# Tuning a nanobody against Hfq

Target, the bacterial RNA-binding protein Hfq: MAKGQSLQDPFLNALRRERIPVSIYLVNGIKLQGQIESFDQFVILLKNTVNQMVYKHAISTVVPARPVSHHSGDRPASDRPAEKSEE

Starting nanobody: QVQLVESGGGLVQAGGSLRLSCTASGRTFSPAYVAWFRQAPGKERDRVSAIDLKNGDTWYHDSVKGRFTISRDNAKNTVYLQMNSLKPEDTAVYYCAALVVIDPGGYIFRIYWGQGTQVTVSS

Co-folded model of the target and the binder:
Amino acid sequence: MAKGQSLQDPFLNALRRERIPVSIYLVNGIKLQGQIESFDQFVILLKNTVNQMVYKHAISTVVPARPVSHHSGDRPASDRPAEKSEE
Amino acid sequence: QVQLVESGGGLVQAGGSLRLSCTASGRTFSPAYVAWFRQAPGKERDRVSAIDLKNGDTWYHDSVKGRFTISRDNAKNTVYLQMNSLKPEDTAVYYCAALVVIDPGGYIFRIYWGQGTQVTVSS
């Protein structure tokens, strides 16, 4: 069981929580735009005019439209480690 | 146009079971996957389970693994979500979604949503 993917989830959680517009570049050169509505170990749900789902493994780069803000205070970010279920 | 019809939601006590159904109608279409999502009040819409319509492979979110089973009946053009050992945390609107490939590589899916069915699990 691969557990390593959830360590990158704080970045995606911040983008989703702050509703930061993103550009998602795929390894094949396709560019998608929208806001991250949700995600799990394998996919991102992208909110835009048509609503799309995209595999994480096909993503080359996620570019935020603005820098990700730090939450106020020192409290740990409340994110959900989406546990992987694929083997 | 694709139309998805969900049924089987309702009120059930903790520990109980429900079976949700999702039937595609209107015309033949070829989604790569059918998935169940759920949305609790104040939360995002999360993927719960999915089935690959070509090979029958299934996926489950860890929070439902071992309790929920997705299956299909090709003759009825219907996908089911059997939900056992229900917990109050499973309370949500459950949406069926058809996931249609829109790129040549099969990496991007357009989502066609059903209208949702309420599942309420009382303690």

The site is mainly a stretch of Hfq β-strands and their loops. The nanobody's CDR3 runs alongside it, with Y107, F109 and I111 forming backbone hydrogen bonds to Hfq's Y55, M53 and N51. In the nanobody framework, F37 and W113 cover target L45, while E44 and R47 form salt bridges with target R16 and D40.

Numbering is sequential along each chain, with no antibody scheme, and mutations always refer to the nanobody. Every structure and binding effect here is computed rather than measured.

## Round 1: D52R

After D52R, the nanobody is predicted to hold Hfq far more tightly than the starting design does, and this variant becomes the current lead. The mutation turns a negative charge in CDR2 positive. Neither side chain makes steady contact with the target, so contacts do not explain the gain. Longer-range electrostatics or a change in loop shape may be responsible.

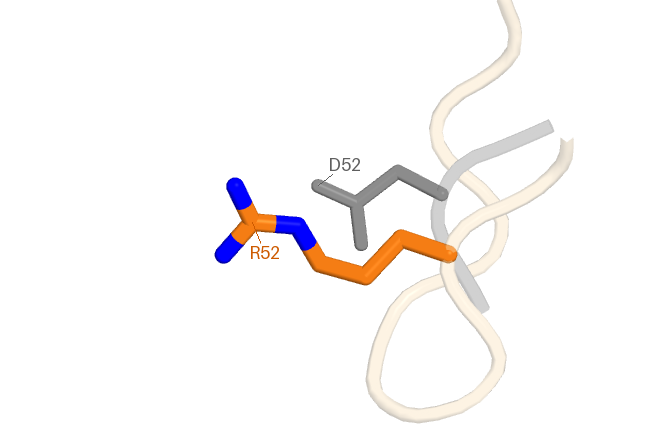
D52R, with the old side chain gray and the new one orange; target residues, blue in the close-ups, are too distant to appear here. The close-ups each come from a single predicted structure, whose polar contacts are dashed; the text follows the consensus of the predictions, so the two can differ.

## Round 2: Y107F+I108V

The predicted verdict on Y107F+I108V is a gain, and both mutations are carried forward. Without its hydroxyl, residue 107 shifts from Hfq's H57 and A58 to N28 and A58, keeping its backbone bond to Y55. The smaller V108 gives up target L26 and I30, retains L32 and Q52, and reaches V54. The trimmed pair may sit better on this largely nonpolar surface, though neither can be credited alone.

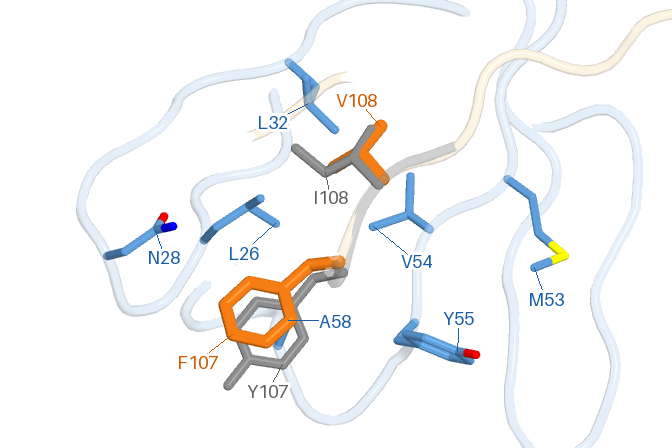
Y107F+I108V among target L26, N28, L32, V54, Y55 and A58.

## Round 3: Y33W+G105E

Versus the current lead, Y33W+G105E is predicted to be the stronger binder, and it takes over. In CDR1, tryptophan only grazes Hfq's Y55, as tyrosine did. In CDR3, G105 had no steady partner, but E105 lies against target N28 and hydrogen-bonds to it. The nanobody's D103 also gains a bond to N28 and F107 reaches target V27, while I102 leaves target Q52. Carboxylates suit an asparagine's amide, which could explain the gain, but the mutations arrive together.

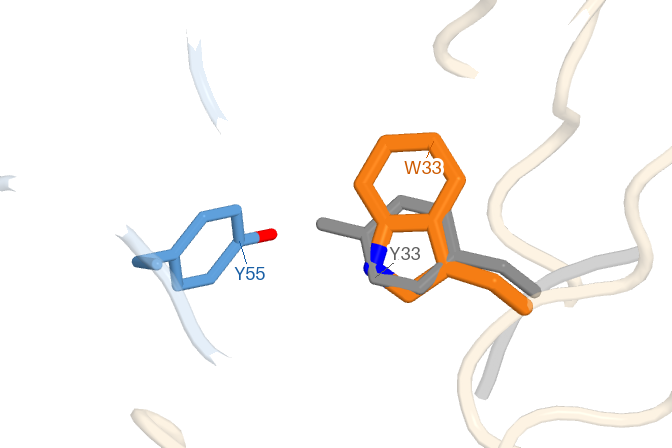
Y33W beside target Y55.

## Round 4: G106Y

G106Y is predicted to be strongly unfavorable for binding and is dropped. The glycine only brushes Hfq's Y55, and with tyrosine there the complex cannot be modelled reliably. The loop may need glycine's flexibility or lack of bulk.

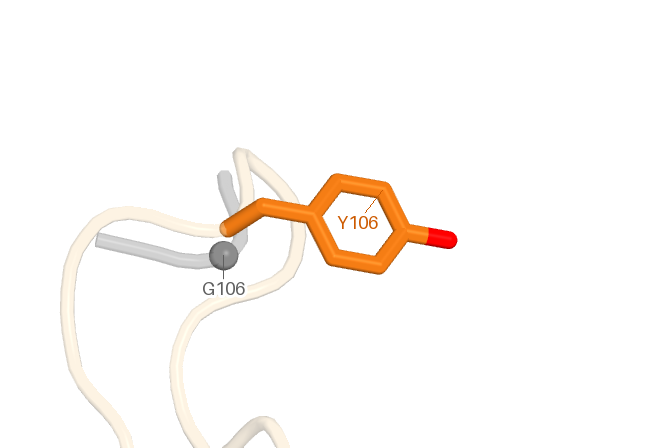
G106Y, with no target residue near enough to draw.

## Round 5: W59R+D103T

With W59R+D103T, binding is expected to fall sharply, so the current lead stays. W59 in CDR2 rests against Hfq's F42, an aromatic pairing that arginine does not replace. T103 still meets target I30 but loses the hydrogen bond to N28, and the nanobody's F107 slips off target V27 and N28. Either mutation could account for the drop.

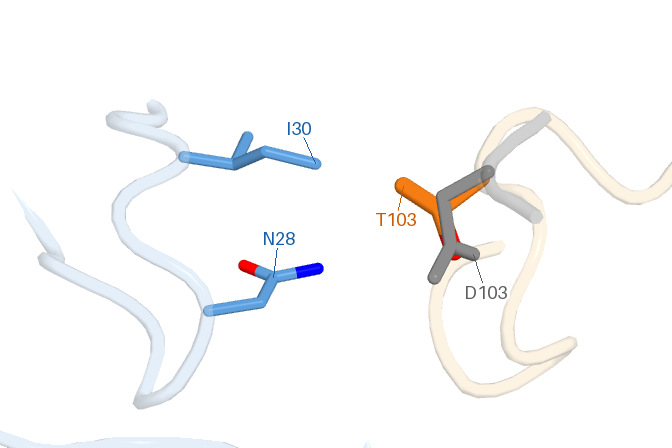
D103T near target N28 and I30.

## Round 6: E105N+I111Y

After E105N+I111Y, the modelled grip is far looser than the current lead's, and the pair is discarded. N105 keeps a hydrogen bond to Hfq's N28 but no longer nestles against it. Y111 retains isoleucine's contacts, adds target L45 and hydrogen-bonds to target E37. More contacts need not mean a better design: the ring may crowd the strand pairing, or the lost charge may matter.

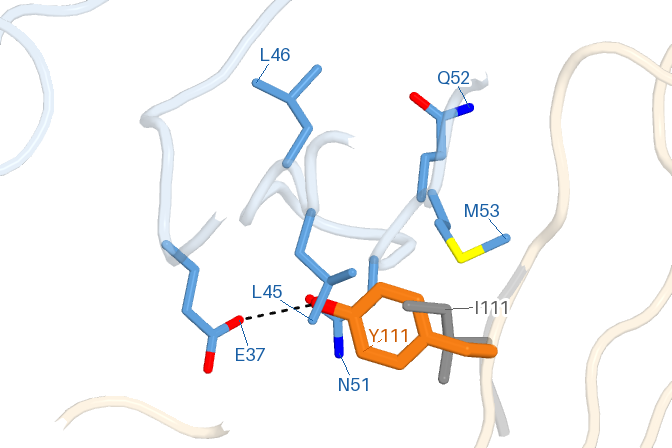
I111Y among target E37, L45, N51, Q52 and M53.

## Round 7: D103V+V108W

D103V+V108W earns a predicted verdict of heavy loss and is set aside. V103 loses both of aspartate's Hfq partners, N28 and I30. W108 meets the same target residues as valine, L32, Q52 and V54, so its bulk brings no new partner. Gains elsewhere, including a salt bridge from nanobody R45 to target E37, apparently do not compensate.

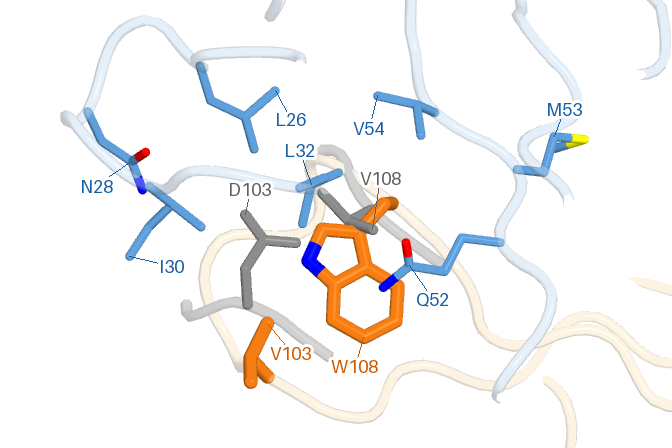
D103V+V108W with target N28, I30, L32, Q52 and V54.

## Round 8: R110L+I111R

Against the current lead, R110L+I111R is predicted to be much the weaker binder and is not kept. In the lead, R110 lies on Hfq's V50 and I111 against N51, Q52 and M53. The variant yields no trustworthy arrangement. A long, charged side chain at the partly nonpolar seat of 111 is a plausible cause, though not isolated.

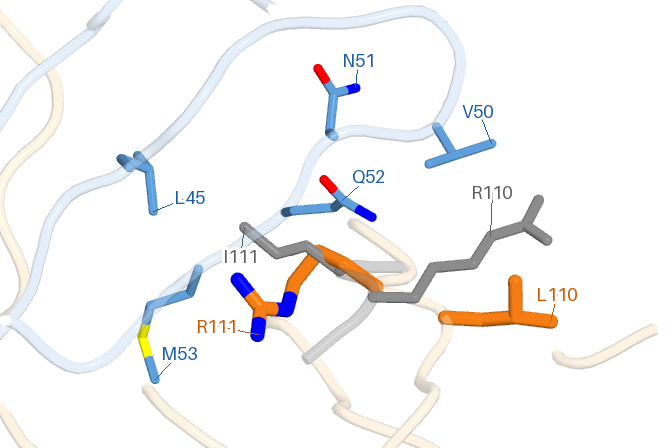
R110L+I111R laid onto the earlier design's pose, near target L45, V50, N51, Q52 and M53.

## Round 9: R110K

R110K is predicted to be neutral for binding, so arginine stays. Lysine keeps the charge but only skims Hfq's V50 and N51. Arginine's firmer contact with V50 therefore seems to contribute little.

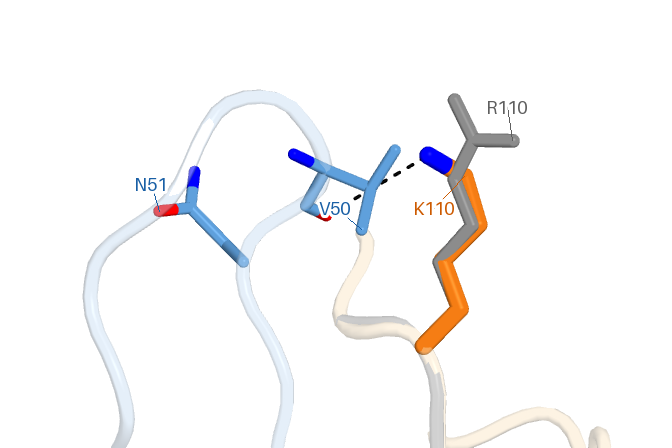
R110K beside target V50 and N51.

## Round 10: G106S+F109L

Binding is expected to drop steeply with G106S+F109L, and the current lead stands. L109 keeps the backbone bond to Hfq's M53 and the contact with Y55, but no longer presses against M53. S106 lightly meets target L26, N28 and I30, while nanobody D103 loses its bond to N28 and E105 loosens from it. As in round 4, replacing the glycine may disturb the loop.

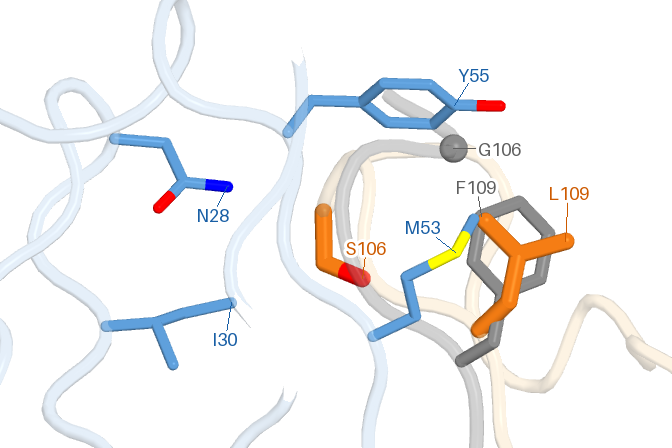
G106S+F109L with target N28, I30, M53 and Y55.

## Round 11: F109L+R110N

After F109L+R110N, the nanobody is predicted to hold Hfq about as tightly as the current lead, which remains in place. L109 behaves as before, and N110 keeps target V50 while adding a hydrogen bond to Q52. Unless that bond masks a cost, leucine is acceptable at 109, which points to G106S as the trouble in round 10.

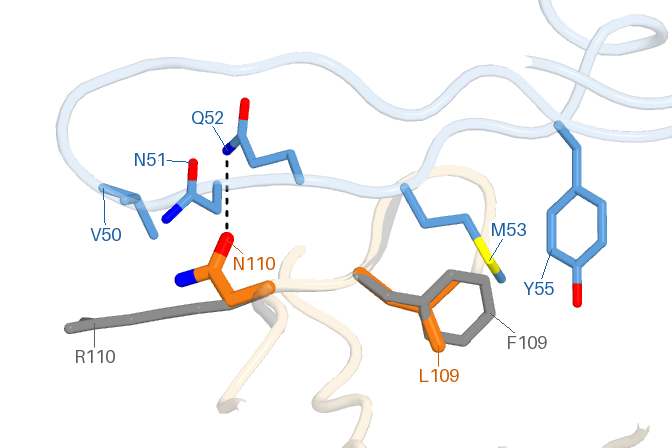
F109L+R110N along target V50, Q52, M53 and Y55.

## Round 12: D103S+F109Y

For D103S+F109Y, the computed verdict is a large loss, and neither mutation is retained. Y109 preserves phenylalanine's contacts with Hfq's M53 and Y55, whereas S103 lets go of N28 and I30. That casts suspicion on position 103, although the added hydroxyl at 109 could also carry a cost.

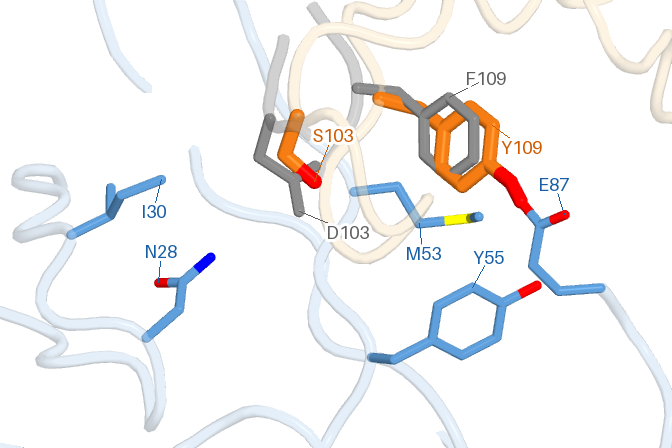
D103S+F109Y with target N28, I30, M53 and Y55.

## Round 13: V108H+R110M

Next to the current lead, V108H+R110M is predicted to bind far more weakly and is rejected. No dependable model of the complex emerges. Since position 110 has accepted other residues, the likelier problem is a polar histidine where valine meets Hfq's hydrophobic L32 and V54.

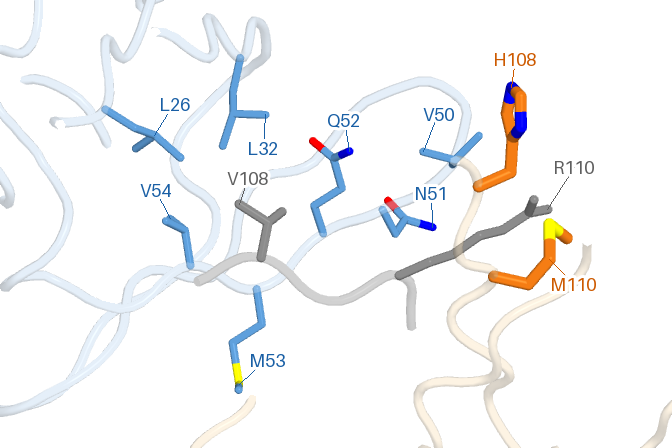
V108H+R110M laid onto the earlier design's pose, near target L32, V50, Q52 and V54.

## Round 14: W33I+I111M

W33I+I111M is neutral for predicted binding, leaving the current lead unchanged. I33 grazes Hfq's Y55 just as tryptophan does, suggesting that a ring is unnecessary there. Flexible, nonpolar M111 keeps isoleucine's contacts and also reaches target L45, without evident benefit.

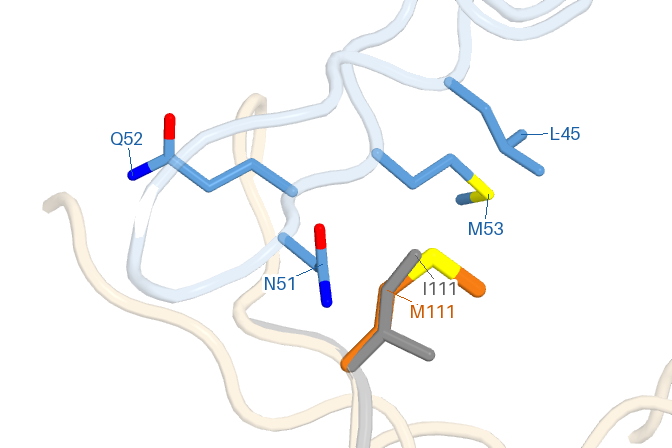
I111M against target L45, N51, Q52 and M53.

## Round 15: R110T+I111M

With R110T+I111M, binding is expected to stay level, and the pair is not adopted. M111 repeats its contacts, while T110 makes only glancing contact with Hfq's V50 and N51. Position 110 appears to need neither length nor positive charge.

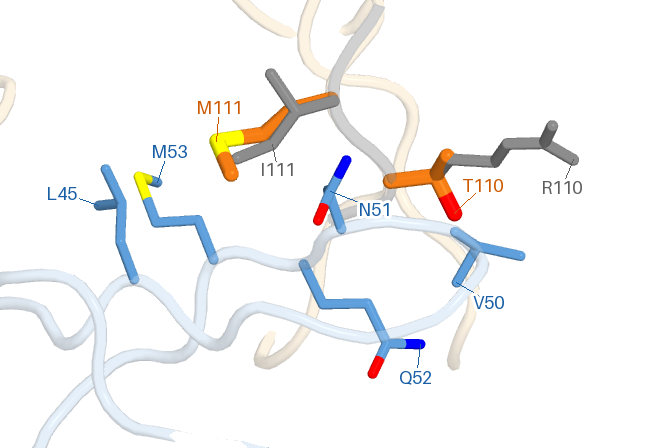
R110T+I111M by target L45, V50, N51, Q52 and M53.

## Round 16: I111W

After I111W, the predicted hold on Hfq is far looser, so isoleucine stays. The variant cannot be placed on the target with confidence. This lone mutation suggests that the space beside target N51, Q52 and M53 accepts a slim methionine but not a large ring, consistent with tyrosine in round 6.

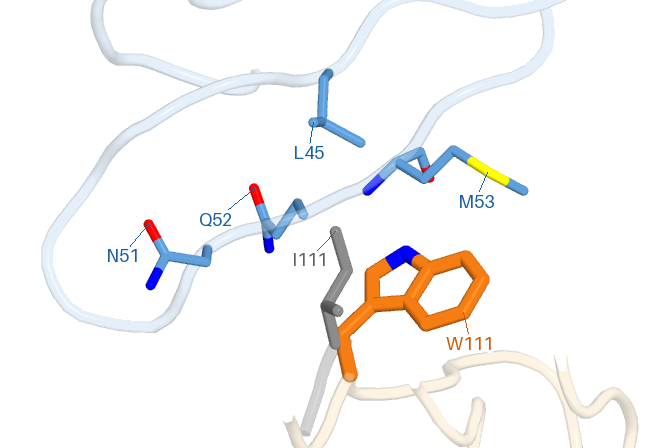
I111W laid onto the earlier design's pose, near target L45, N51, Q52 and M53.

## Round 17: E105P+F107L

E105P+F107L comes out as a large predicted loss and goes no further. Proline cannot reproduce glutamate's hydrogen bond, hardly meets Hfq's N28 and may also constrain the loop. L107 retains target A58 and the backbone bond to Y55 but loses V27 and N28. The two effects cannot be separated here.

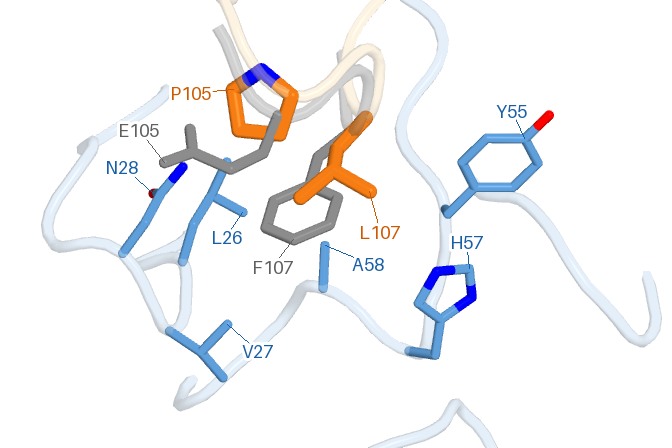
E105P+F107L with target V27, N28, Y55 and A58.

## Round 18: F107D

F107D is predicted to be about as good a binder as the current lead, which is kept. Aspartate gives up Hfq's V27 and N28, preserves the backbone bond to Y55, lies against Y55 and A58, and hydrogen-bonds to H57. Nanobody D103 and E105 both lose their bonds to N28, so these seem dispensable here, perhaps offset by the bond to H57. A ring at 107 looks optional too, making proline the likelier culprit in round 17.

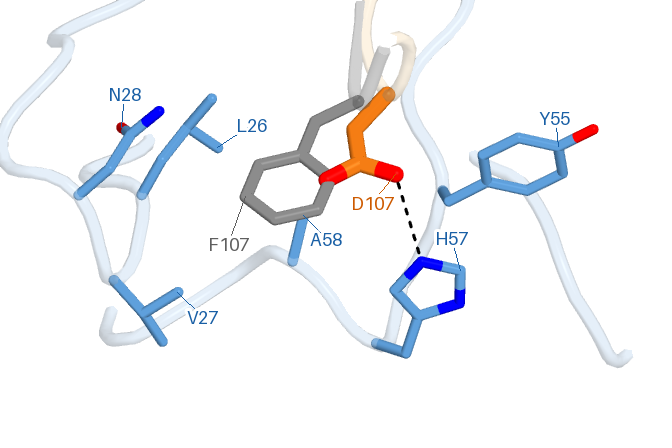
F107D near target V27, N28, Y55, H57 and A58.

## Round 19: F109H+R110V

F109H+R110V is predicted to be highly unfavorable for binding and is discarded. No reliable bound structure results. Threonine, shaped much like valine, was tolerated at 110, so the more probable cause is polar histidine replacing phenylalanine against Hfq's M53 and Y55.

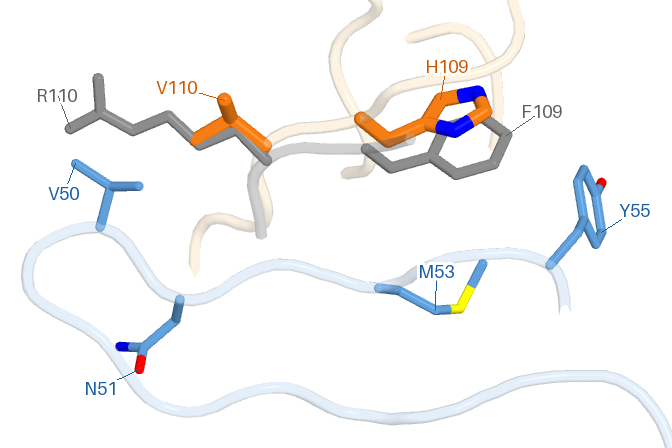
F109H+R110V laid onto the earlier design's pose, near target V50, N51, M53 and Y55.

## The final design

The best design is the lead from round 3, carrying Y33W+D52R+G105E+Y107F+I108V. Its interface is modelled with confidence, and it is predicted to bind far better than the start.

Final sequence: QVQLVESGGGLVQAGGSLRLSCTASGRTFSPAWVAWFRQAPGKERDRVSAIRLKNGDTWYHDSVKGRFTISRDNAKNTVYLQMNSLKPEDTAVYYCAALVVIDPEGFVFRIYWGQGTQVTVSS

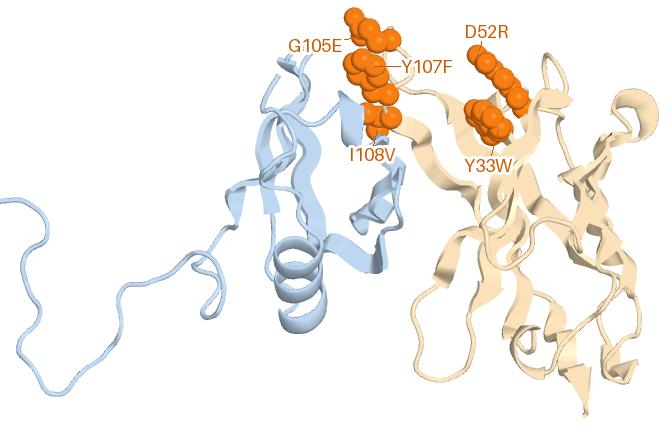
The whole final complex, with Hfq pale blue, the nanobody pale orange and the side chains that differ from the start as orange spheres.

## What Hfq wants from a binder

The predictions favor a CDR3 whose residues 107, 109 and 111 pair through their backbones with Hfq's Y55, M53 and N51. Along this strand, they prefer moderately sized nonpolar side chains: valine at 108, phenylalanine or perhaps leucine at 109, and isoleucine or methionine at 111. Position 107 takes phenylalanine or aspartate, and 110 accepts several polar residues.

Near target N28, the favored loop has D103, E105 and G106. Every variant replacing one of these is predicted to be much worse, though only 106 is changed alone. Arginine is strongly preferred to aspartate at nanobody position 52, despite making no steady contact. The favored design also keeps W59 on target F42, F37 and W113 on target L45, and the salt bridges from E44 and R47, though none of these is tested individually.

The predictions argue most directly against tyrosine at 106 and tryptophan at 111. With less certainty, they discourage tyrosine or arginine at 111, histidine or tryptophan at 108, histidine at 109 and proline at 105.